The target was a RelE/ParE family toxin from a toxin-antitoxin system of Campylobacterales.

Target sequence: MWSIDFVNQKAVDEFLGIPKNIRSRLTHIFELLKIQGNQLGEPHTKSLQDGFFEIRAKSSEGIARSIYCYQKGKQILILISVVKKKDKLPKSIMQIAKYRLKEFENGNN

Starting nanobody, numbered sequentially along the chain: QVQLVESGGGVVQPGRSLRLSCAASGFTSDIILMGWYRQAPGKQRELVARILSNGYNKNYADSVKGRFTISRDNSKNTMYLQMNSLKPEDTAVYYCAALSLNNPGEEYDHWGQGTQVTVSS

Backbone model:
């Protein structure tokens, strides 16, 4: 079984800030990831590039997106979560995700 | 159901050390964040330290930085607070708390009953 971890406190705060109805749908996809890990794919997860992946959760109130990566030891590391009405991720979100991963890796050295 | 049980509190002289433990039991696999809070008589409960499930991301209140260390042993589902160089102002009831991945929208969703730490000369 895979584990879900958050890269830092800010990633936790972002997740908790997602509206409850959307967050509940996002959590359901997290449960699928815990079981299937890197075998889970479309329509639940989408490969972005460079080892980054996206989870989308929709409700009538909006769309939440979480960017994550796979780590050694069957870990799923949540890097950032956002709520947006638009379909495409801004470049700034990916830049933040990459920065947080780098800080996480440096902190674990 | 998750239960949190603190231990390791007691009465010590200033400058001494204590190690608090928080044992988690029941269903614990979805805990993503744990923390230590403290409450002195007549004061609001305040954050002391918190740690993410990965064991590496740690945050401390300014008043305890450099003196206290939080850690986790996931094989025992136990969180620790090593308290060094204790001062009388550290006297409080210390609580452990946990946040689960499936939290319906509130802060920490599990709290211990607390353990007393008294620092007196």
């Amino acid at each position: 079984m895979w584990s879900i971890d958050f890269v830092n406190q800010k990633a936790v705060d972002e997740f908790l800030g997602i509206p409850k109805n959307i967050r509940s749908r996002l959590t359901h996809i997290f449960e699928l990831l815990k079981i299937q890990g890197n075998q889970l794919g479309e329509p639940h997860t989408k490969s972005l590039q460079d080892g980054f992946f996206e989870i989308r959760a929709k409700s009538s109130e909006g769309i939440a997106r979480s960017i994550y990566c796979y780590q050694k030891g069957k870990q799923i590391l949540i890097l950032i979560s956002v709520v947006k009405k638009k379909d495409k991720l801004p470049k700034s979100i990916m830049q933040i995700a990459k920065y947080r991963l780098k800080e996480f890796e440096n902190g674990n050295n | 159901q998750v239960q949190l049980v603190e231990s390791g509190g007691g009465v010590v002289q200033p400058g001494r050390s204590l190690r608090l433990s928080c044992a988690a039991s029941g269903f614990t696999s979805d805990i993503i964040l744990m923390g230590w809070y403290r409450q002195a008589p007549g004061k609001q409960r305040e954050l002391v330290a918190r740690i993410l499930s990965n064991g590496y991301n740690k945050n401390y209140a300014d008043s305890v930085k450099g003196r206290f260390t939080i850690s986790r042993d996931n094989s025992k589902n136990t969180m620790y607070l090593q308290m060094n160089s204790l001062k009388p102002e550290d006297t409080a009831v210390y609580y452990c708390a946990a946040l689960s991945l499936n939290n319906p929208g509130e802060e920490y969703d599990h709290w211990g009953q607390g353990t007393q730490v008294t620092v007196s000369s």

Every structure and outcome here reflects how a computational model saw the interface, and none was measured in a laboratory.

## Mutant 1: positions 52, 56 and 102

The binder was changed from L to Y at position 52, Y to W at 56 and N to P at 102. L52 had rested against the target's F6 and N8, Y56 against its N108, and N102 had hydrogen-bonded to its E31. This mutant was predicted to bind worse than the start and was dropped. It could not be placed reliably on the target, leaving the cause unclear.

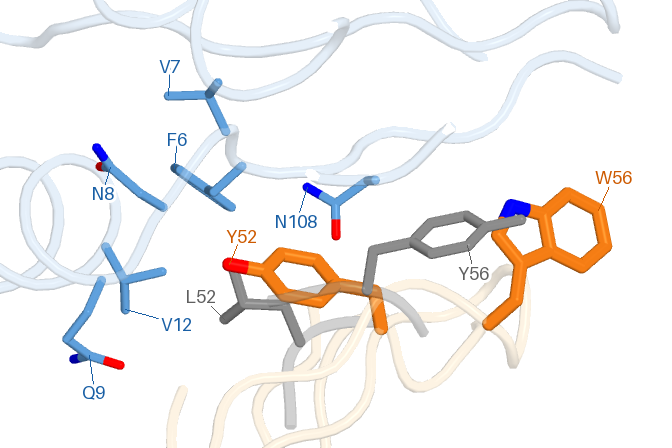
L to Y at 52 and Y to W at 56, with old side chains gray, new ones orange and target residues, including F6, N8 and N108, blue. Here and below, any dashes link polar atoms that lie close in one sampled model; the description keeps to bonds found in a majority of the models.

## Mutant 2: positions 33, 99 and 106

The starting design next received L to Q at position 33, L to I at 99 and E to T at 106. L33 had only grazed target Q9, L99 had lain against target L16, and E106 had lacked a steady partner. Predicted to bind far better, this became the best design so far.

Q33 hydrogen-bonded to target Q9, I99 stayed against target L16, and T106 brushed target L16 and R23. The binder's I32 also reached target F15. Pairing two glutamine amides plausibly helped, although no mutation was tested separately.

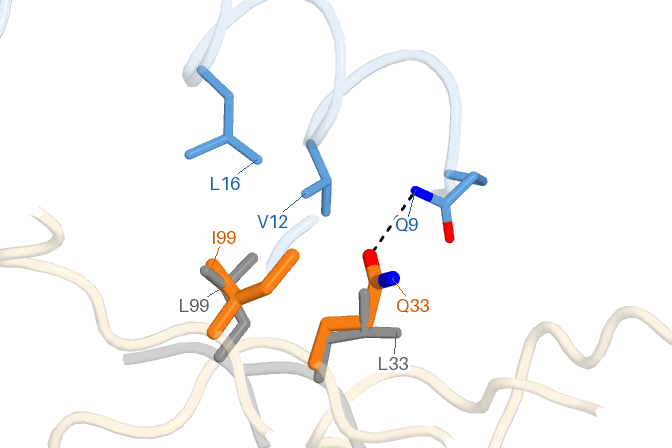
L to I at 99 and L to Q at 33, with target Q9, V12 and L16.

## Mutant 3: positions 32, 50 and 101

This mutant combined I to F at position 32, R to T at 50 and L to F at 101. On the target, I32 had touched F6 and F15, R50 had touched Q9, and L101 had sat among I4, F6, F15 and F30. It was predicted to bind far worse than mutant 2.

Both rings kept the old partners, F32 adding target V12 and F101 target K34, while T50 scarcely reached Q9. The binder's N103 lost its backbone hydrogen bond to target R23, though other contacts formed. The rings may have crowded the hydrophobic patch, but their effect could not be separated from that of T50.

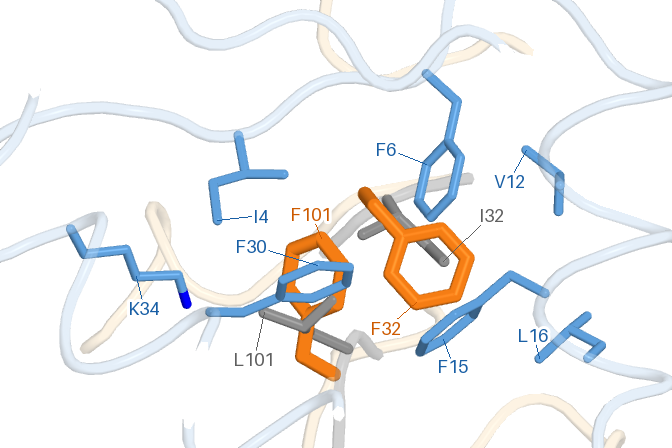
L to F at 101 and I to F at 32, with target F6, V12, F15 and F30.

## Mutant 4: position 103

N to E at position 103 replaced a CDR3 residue whose backbone had hydrogen-bonded to target R23. The result was predicted to bind far worse. E103 found no lasting partner, and the binder's G105 also lost its backbone bond to R23. Asparagine may have supported a loop shape that presented backbone carbonyls to the arginine.

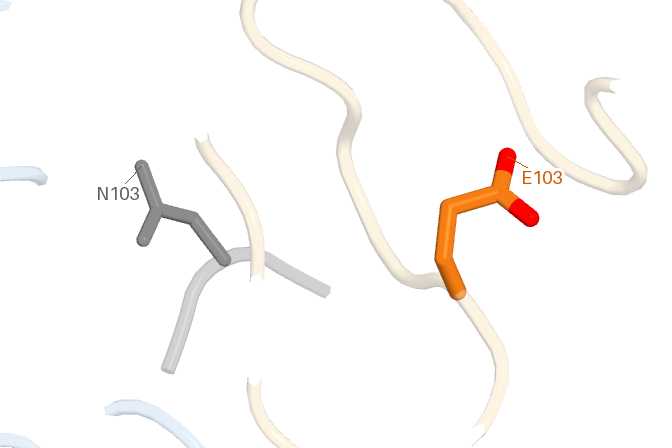
N to E at 103, with the old binder overlaid on the new pose and no target residue near enough to draw.

## Mutant 5: position 52

The binder's L52, which lay against target N8 and Q9, was changed from L to K. The mutant was predicted to bind far worse, and its placement was too uncertain to read contacts from. Partly burying a charge where leucine had fitted was a possible cost.

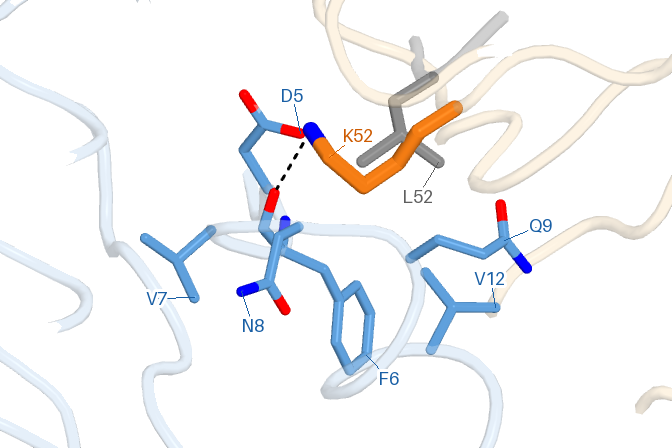
L to K at 52, with target F6, N8, Q9 and V12.

## Mutant 6: position 104

P to R at position 104 altered a residue in faint contact with target K20 and R23. Predicted binding was about the same, so proline stayed. The backbone of R104 hydrogen-bonded to R23, while the binder's N54 met target D5 and its L101 met target T27. These added contacts brought no evident advantage.

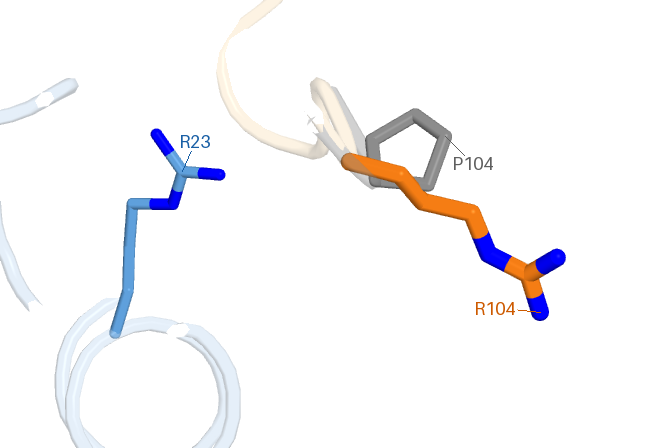
P to R at 104, with target R23.

## Mutant 7: position 57

In CDR2, N to T at position 57 replaced a side chain that had leaned on target N8. This mutant was predicted to bind better, and it succeeded mutant 2 as the best design so far.

T57 itself only skimmed target V7, N8 and Q9, but the binder's N54 gained a hydrogen bond to the backbone of target F6 and a contact with target F104. The benefit was probably indirect, with the branched threonine settling the loop against the target's strand.

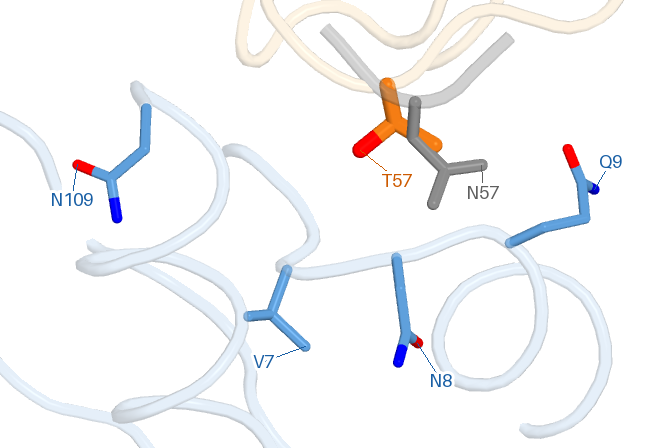
N to T at 57, with target V7, N8 and Q9.

## Mutant 8: position 33

Q to E at position 33 put an acid in place of the amide that hydrogen-bonded to target Q9. The mutant was predicted to bind about as well as mutant 7, and glutamine was retained. E33 kept the bond, suggesting that an acceptor of this length served whether or not it was charged.

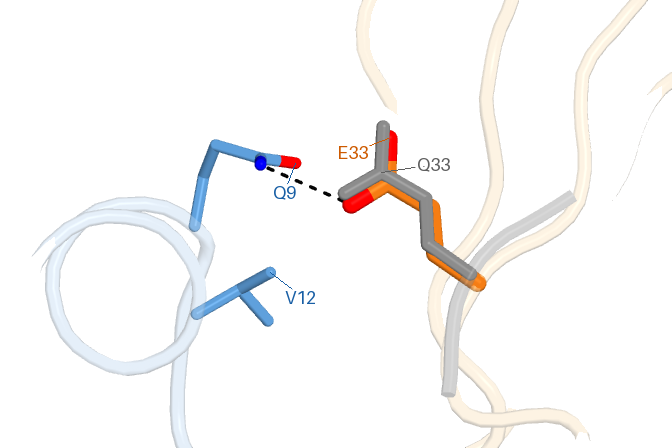
Q to E at 33, with target Q9 and V12.

## Mutant 9: positions 50 and 99

R to N at position 50 came with I to F at 99, whose old residues had contacted target Q9 and L16, respectively. With both, the nanobody was predicted to bind worse. N50 hardly reached Q9, while F99 remained against L16. New hydrogen bonds from the binder's N59, N102 and P104 did not compensate. Either the shorter reach at 50 or the extra bulk at 99 could have been responsible.

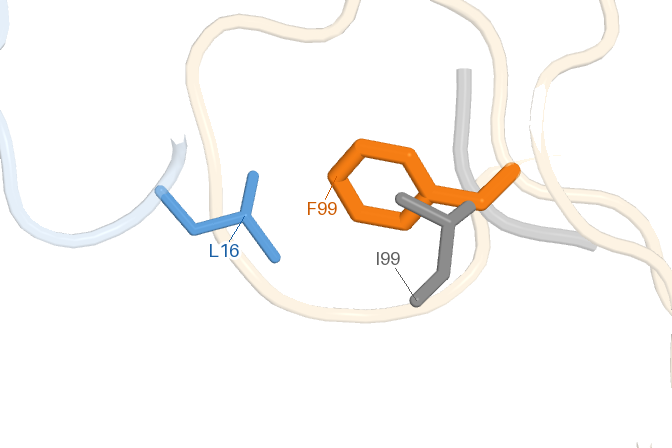
I to F at 99, with target L16.

## Mutant 10: position 56

Y to N at position 56 removed a ring that had lain against target F104 and N108. Predicted binding was essentially unchanged, and tyrosine was kept. N56 made only glancing contact with F104, so the ring's contact with this helix apparently contributed little.

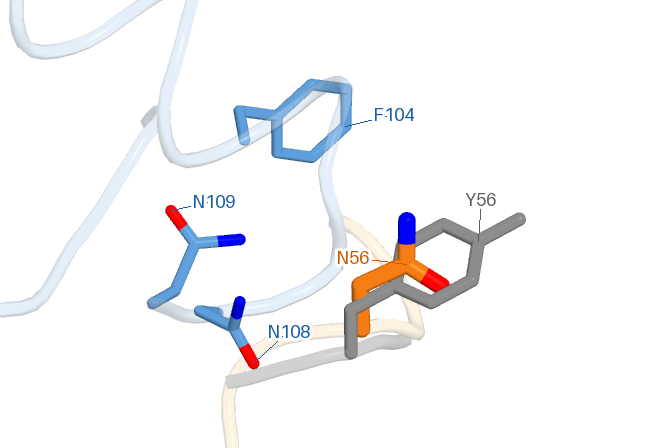
Y to N at 56, with target F104, N108 and N109.

## Mutant 11: position 30

D to E at position 30 lengthened an acid that had formed a salt bridge with target K34 while sitting near the like charge of target E31. The mutant was predicted to bind about equally well and was not adopted. E30 hydrogen-bonded to the backbone of target I4 instead. Giving up an attraction and a repulsion together may have left the balance level.

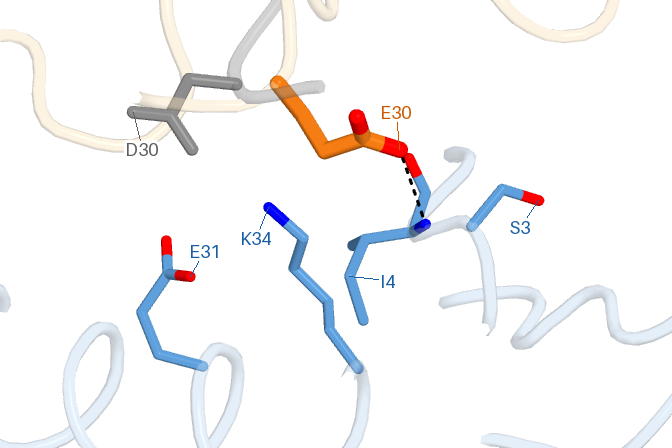
D to E at 30, with target I4, E31 and K34.

## Mutant 12: positions 101 and 105

L to I at position 101 was paired with G to H at 105. L101 had nestled among target F6, F15, T27 and F30, and the G105 backbone had hydrogen-bonded to target R23. This combination was predicted to bind worse.

I101 touched target I4, F15 and F30 but no longer F6 or T27, and H105 merely brushed target L16 and R23. Isoleucine's earlier branch may have fitted less well, or the loop may have needed glycine's flexibility.

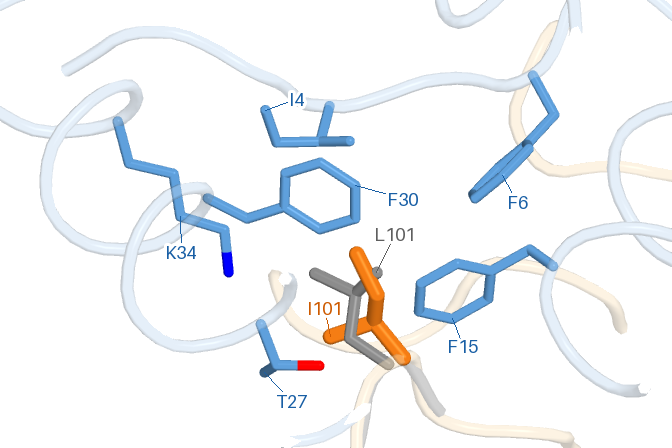
L to I at 101, with target I4, F6, F15, T27 and F30.

## Mutant 13: position 104

P to W at position 104 replaced the proline that lightly touched target K20 and R23. The nanobody was then predicted to bind worse. W104 lay against K20 and made a backbone hydrogen bond to R23, so the contacts did not explain the decline. Since arginine had been tolerated, the broad ring was a likelier cause than the loss of proline.

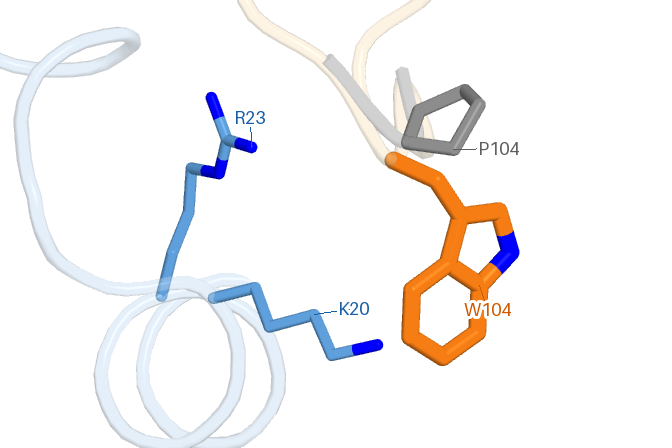
P to W at 104, with target K20 and R23.

## Mutant 14: positions 29 and 103

S to F at position 29 accompanied N to S at 103. S29 had grazed target M1 and K34, and the N103 backbone had bonded to target R23. The mutant was predicted to bind far worse.

F29 rested on M1 and S103 kept the backbone bond, but the binder's G105 lost its own bond to R23. The same loss in mutant 4 suggested that asparagine helped shape the loop, although F29 could have shared the blame.

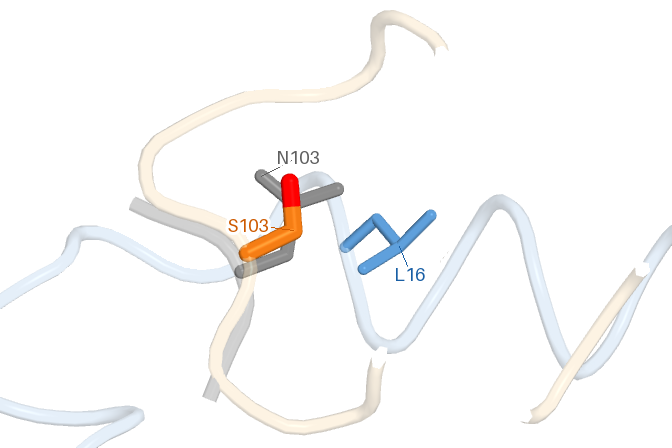
N to S at 103, with target L16.

## Mutant 15: positions 32 and 57

The mutations were I to L at position 32 and T to S at 57. I32 had contacted target F6 and F15, and T57 had skimmed target V7, N8 and Q9. Conservative as both were, the mutant was predicted to bind far worse.

L32 kept its partners and added target V12, S57 stayed in light contact, and the binder's N54 lost target F104. Each mutation removed a branch next to the backbone, which may have loosened either loop.

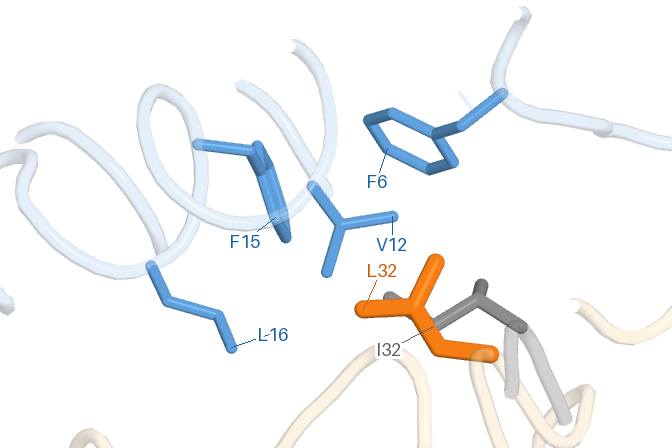
I to L at 32, with target F6, V12, F15 and L16.

## Mutant 16: positions 30 and 32

D to Y at position 30 was combined with I to E at 32. D30 had paired with target K34 near target E31, while I32 had lain against target F6 and F15. The result was predicted to bind far worse, and no dependable arrangement of the complex emerged. Placing a carboxylate against aromatic rings was a likely penalty, though Y30 was never tested alone.

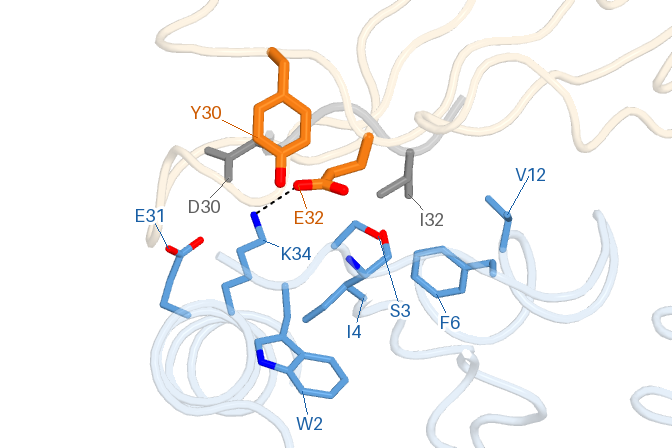
I to E at 32 and D to Y at 30, with target F6, V12, E31 and K34.

## Mutant 17: position 33

Q to F at position 33 exchanged the hydrogen-bonding partner of target Q9 for a ring. With this mutation alone, the design was predicted to bind far worse. Its position on the target was uncertain, but phenylalanine could not offer the bond shared by glutamine and glutamate, and it may also have been too bulky.

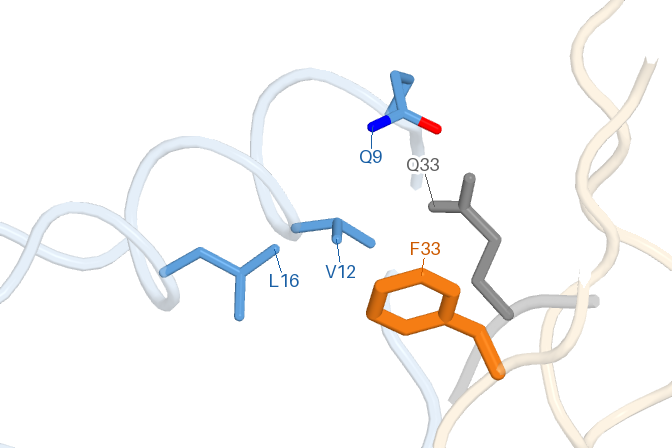
Q to F at 33, with target Q9, V12 and L16.

## Mutant 18: positions 30 and 50

Mutant 7 next received D to S at position 30 and R to Y at 50. D30 had lain near both target K34 and E31, and R50 against target Q9. The new design was predicted to bind better and became the best so far.

S30 hydrogen-bonded to K34 without bringing a negative charge near E31, and Y50 kept the contact with Q9. Relief of repulsion and a flat ring against the glutamine were both plausible gains, but neither was isolated.

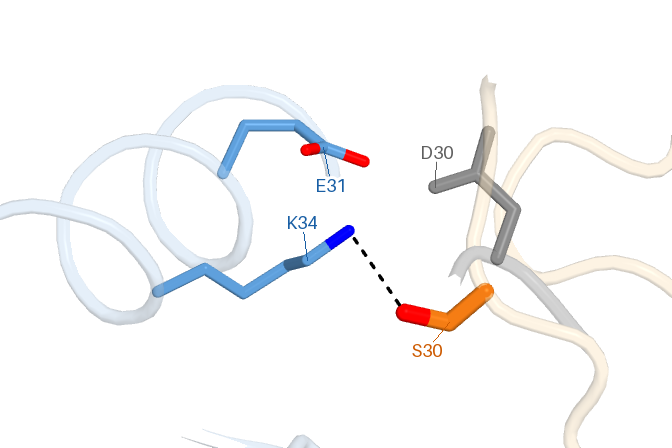
D to S at 30, with target E31 and K34.

## Mutant 19: positions 50 and 104

Y to R at position 50 was joined by P to D at 104. Y50 had rested against target Q9, and P104 had just reached target K20 and R23. Compared with mutant 18, this one was predicted to bind far worse.

The binder shifted, leaving R50 in faint contact with Q9, and D104 with target K20, S24 and T27. Its N103 and G105 backbones bonded to target T27 and its I32 met target L16, but I99 and N103 left L16, and L101 left target F6. Aspartate may have drawn CDR3 out of place, although the return of arginine could also have contributed.

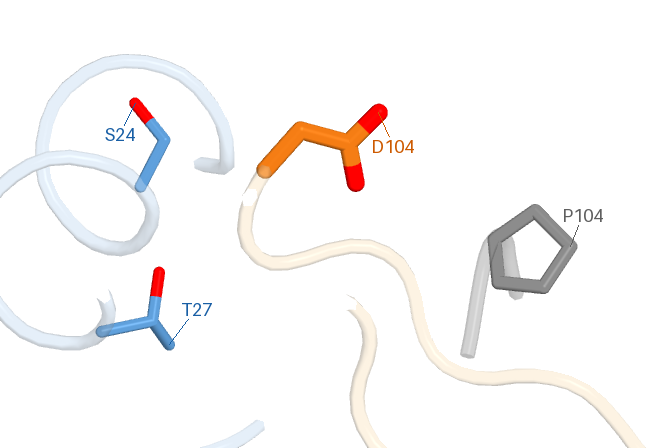
P to D at 104, with target S24 and T27 and the old binder overlaid on the new pose.

## What the predictions favored

The best design overall was mutant 18, predicted to bind far better than the start, with a confidently modelled interface. It carried S30, Q33, Y50, T57, I99 and T106.

Final sequence: QVQLVESGGGVVQPGRSLRLSCAASGFTSSIIQMGWYRQAPGKQRELVAYILSNGYTKNYADSVKGRFTISRDNSKNTMYLQMNSLKPEDTAVYYCAAISLNNPGTEYDHWGQGTQVTVSS

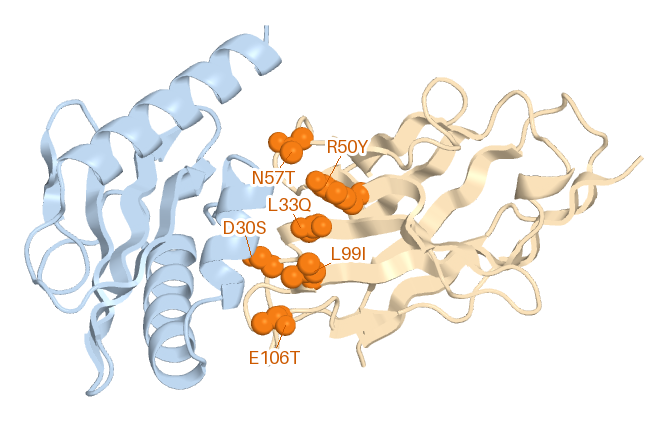
The final complex, with the target pale blue, the binder pale orange and side chains that differ from the start as orange spheres.

The predictions favored medium-sized aliphatic side chains on the target's hydrophobic face: binder I32 against target F6, I99 against target L16, and L101 among target F6, F15, T27 and F30. Mutants with rings at these positions, a charge at 32 or even an isomer at 32 or 101 fared worse, though each carried other mutations.

Around that core, they favored a hydrogen-bonding glutamine or glutamate at binder position 33 for target Q9, leucine at 52, and the uncharged pair S30 and Y50. Threonine at 57 suited a CDR2 in which S53, N54 and T57 ultimately hydrogen-bonded along the target strand from D5 to V7. In CDR3, keeping N103 and G105 appeared to preserve a backbone bond to target R23.

Binder positions 56 and 104 allowed some variation. The predictions argued against lysine at 52, phenylalanine at 33, glutamate at 103 and tryptophan at 104, each of which was unfavorable on its own.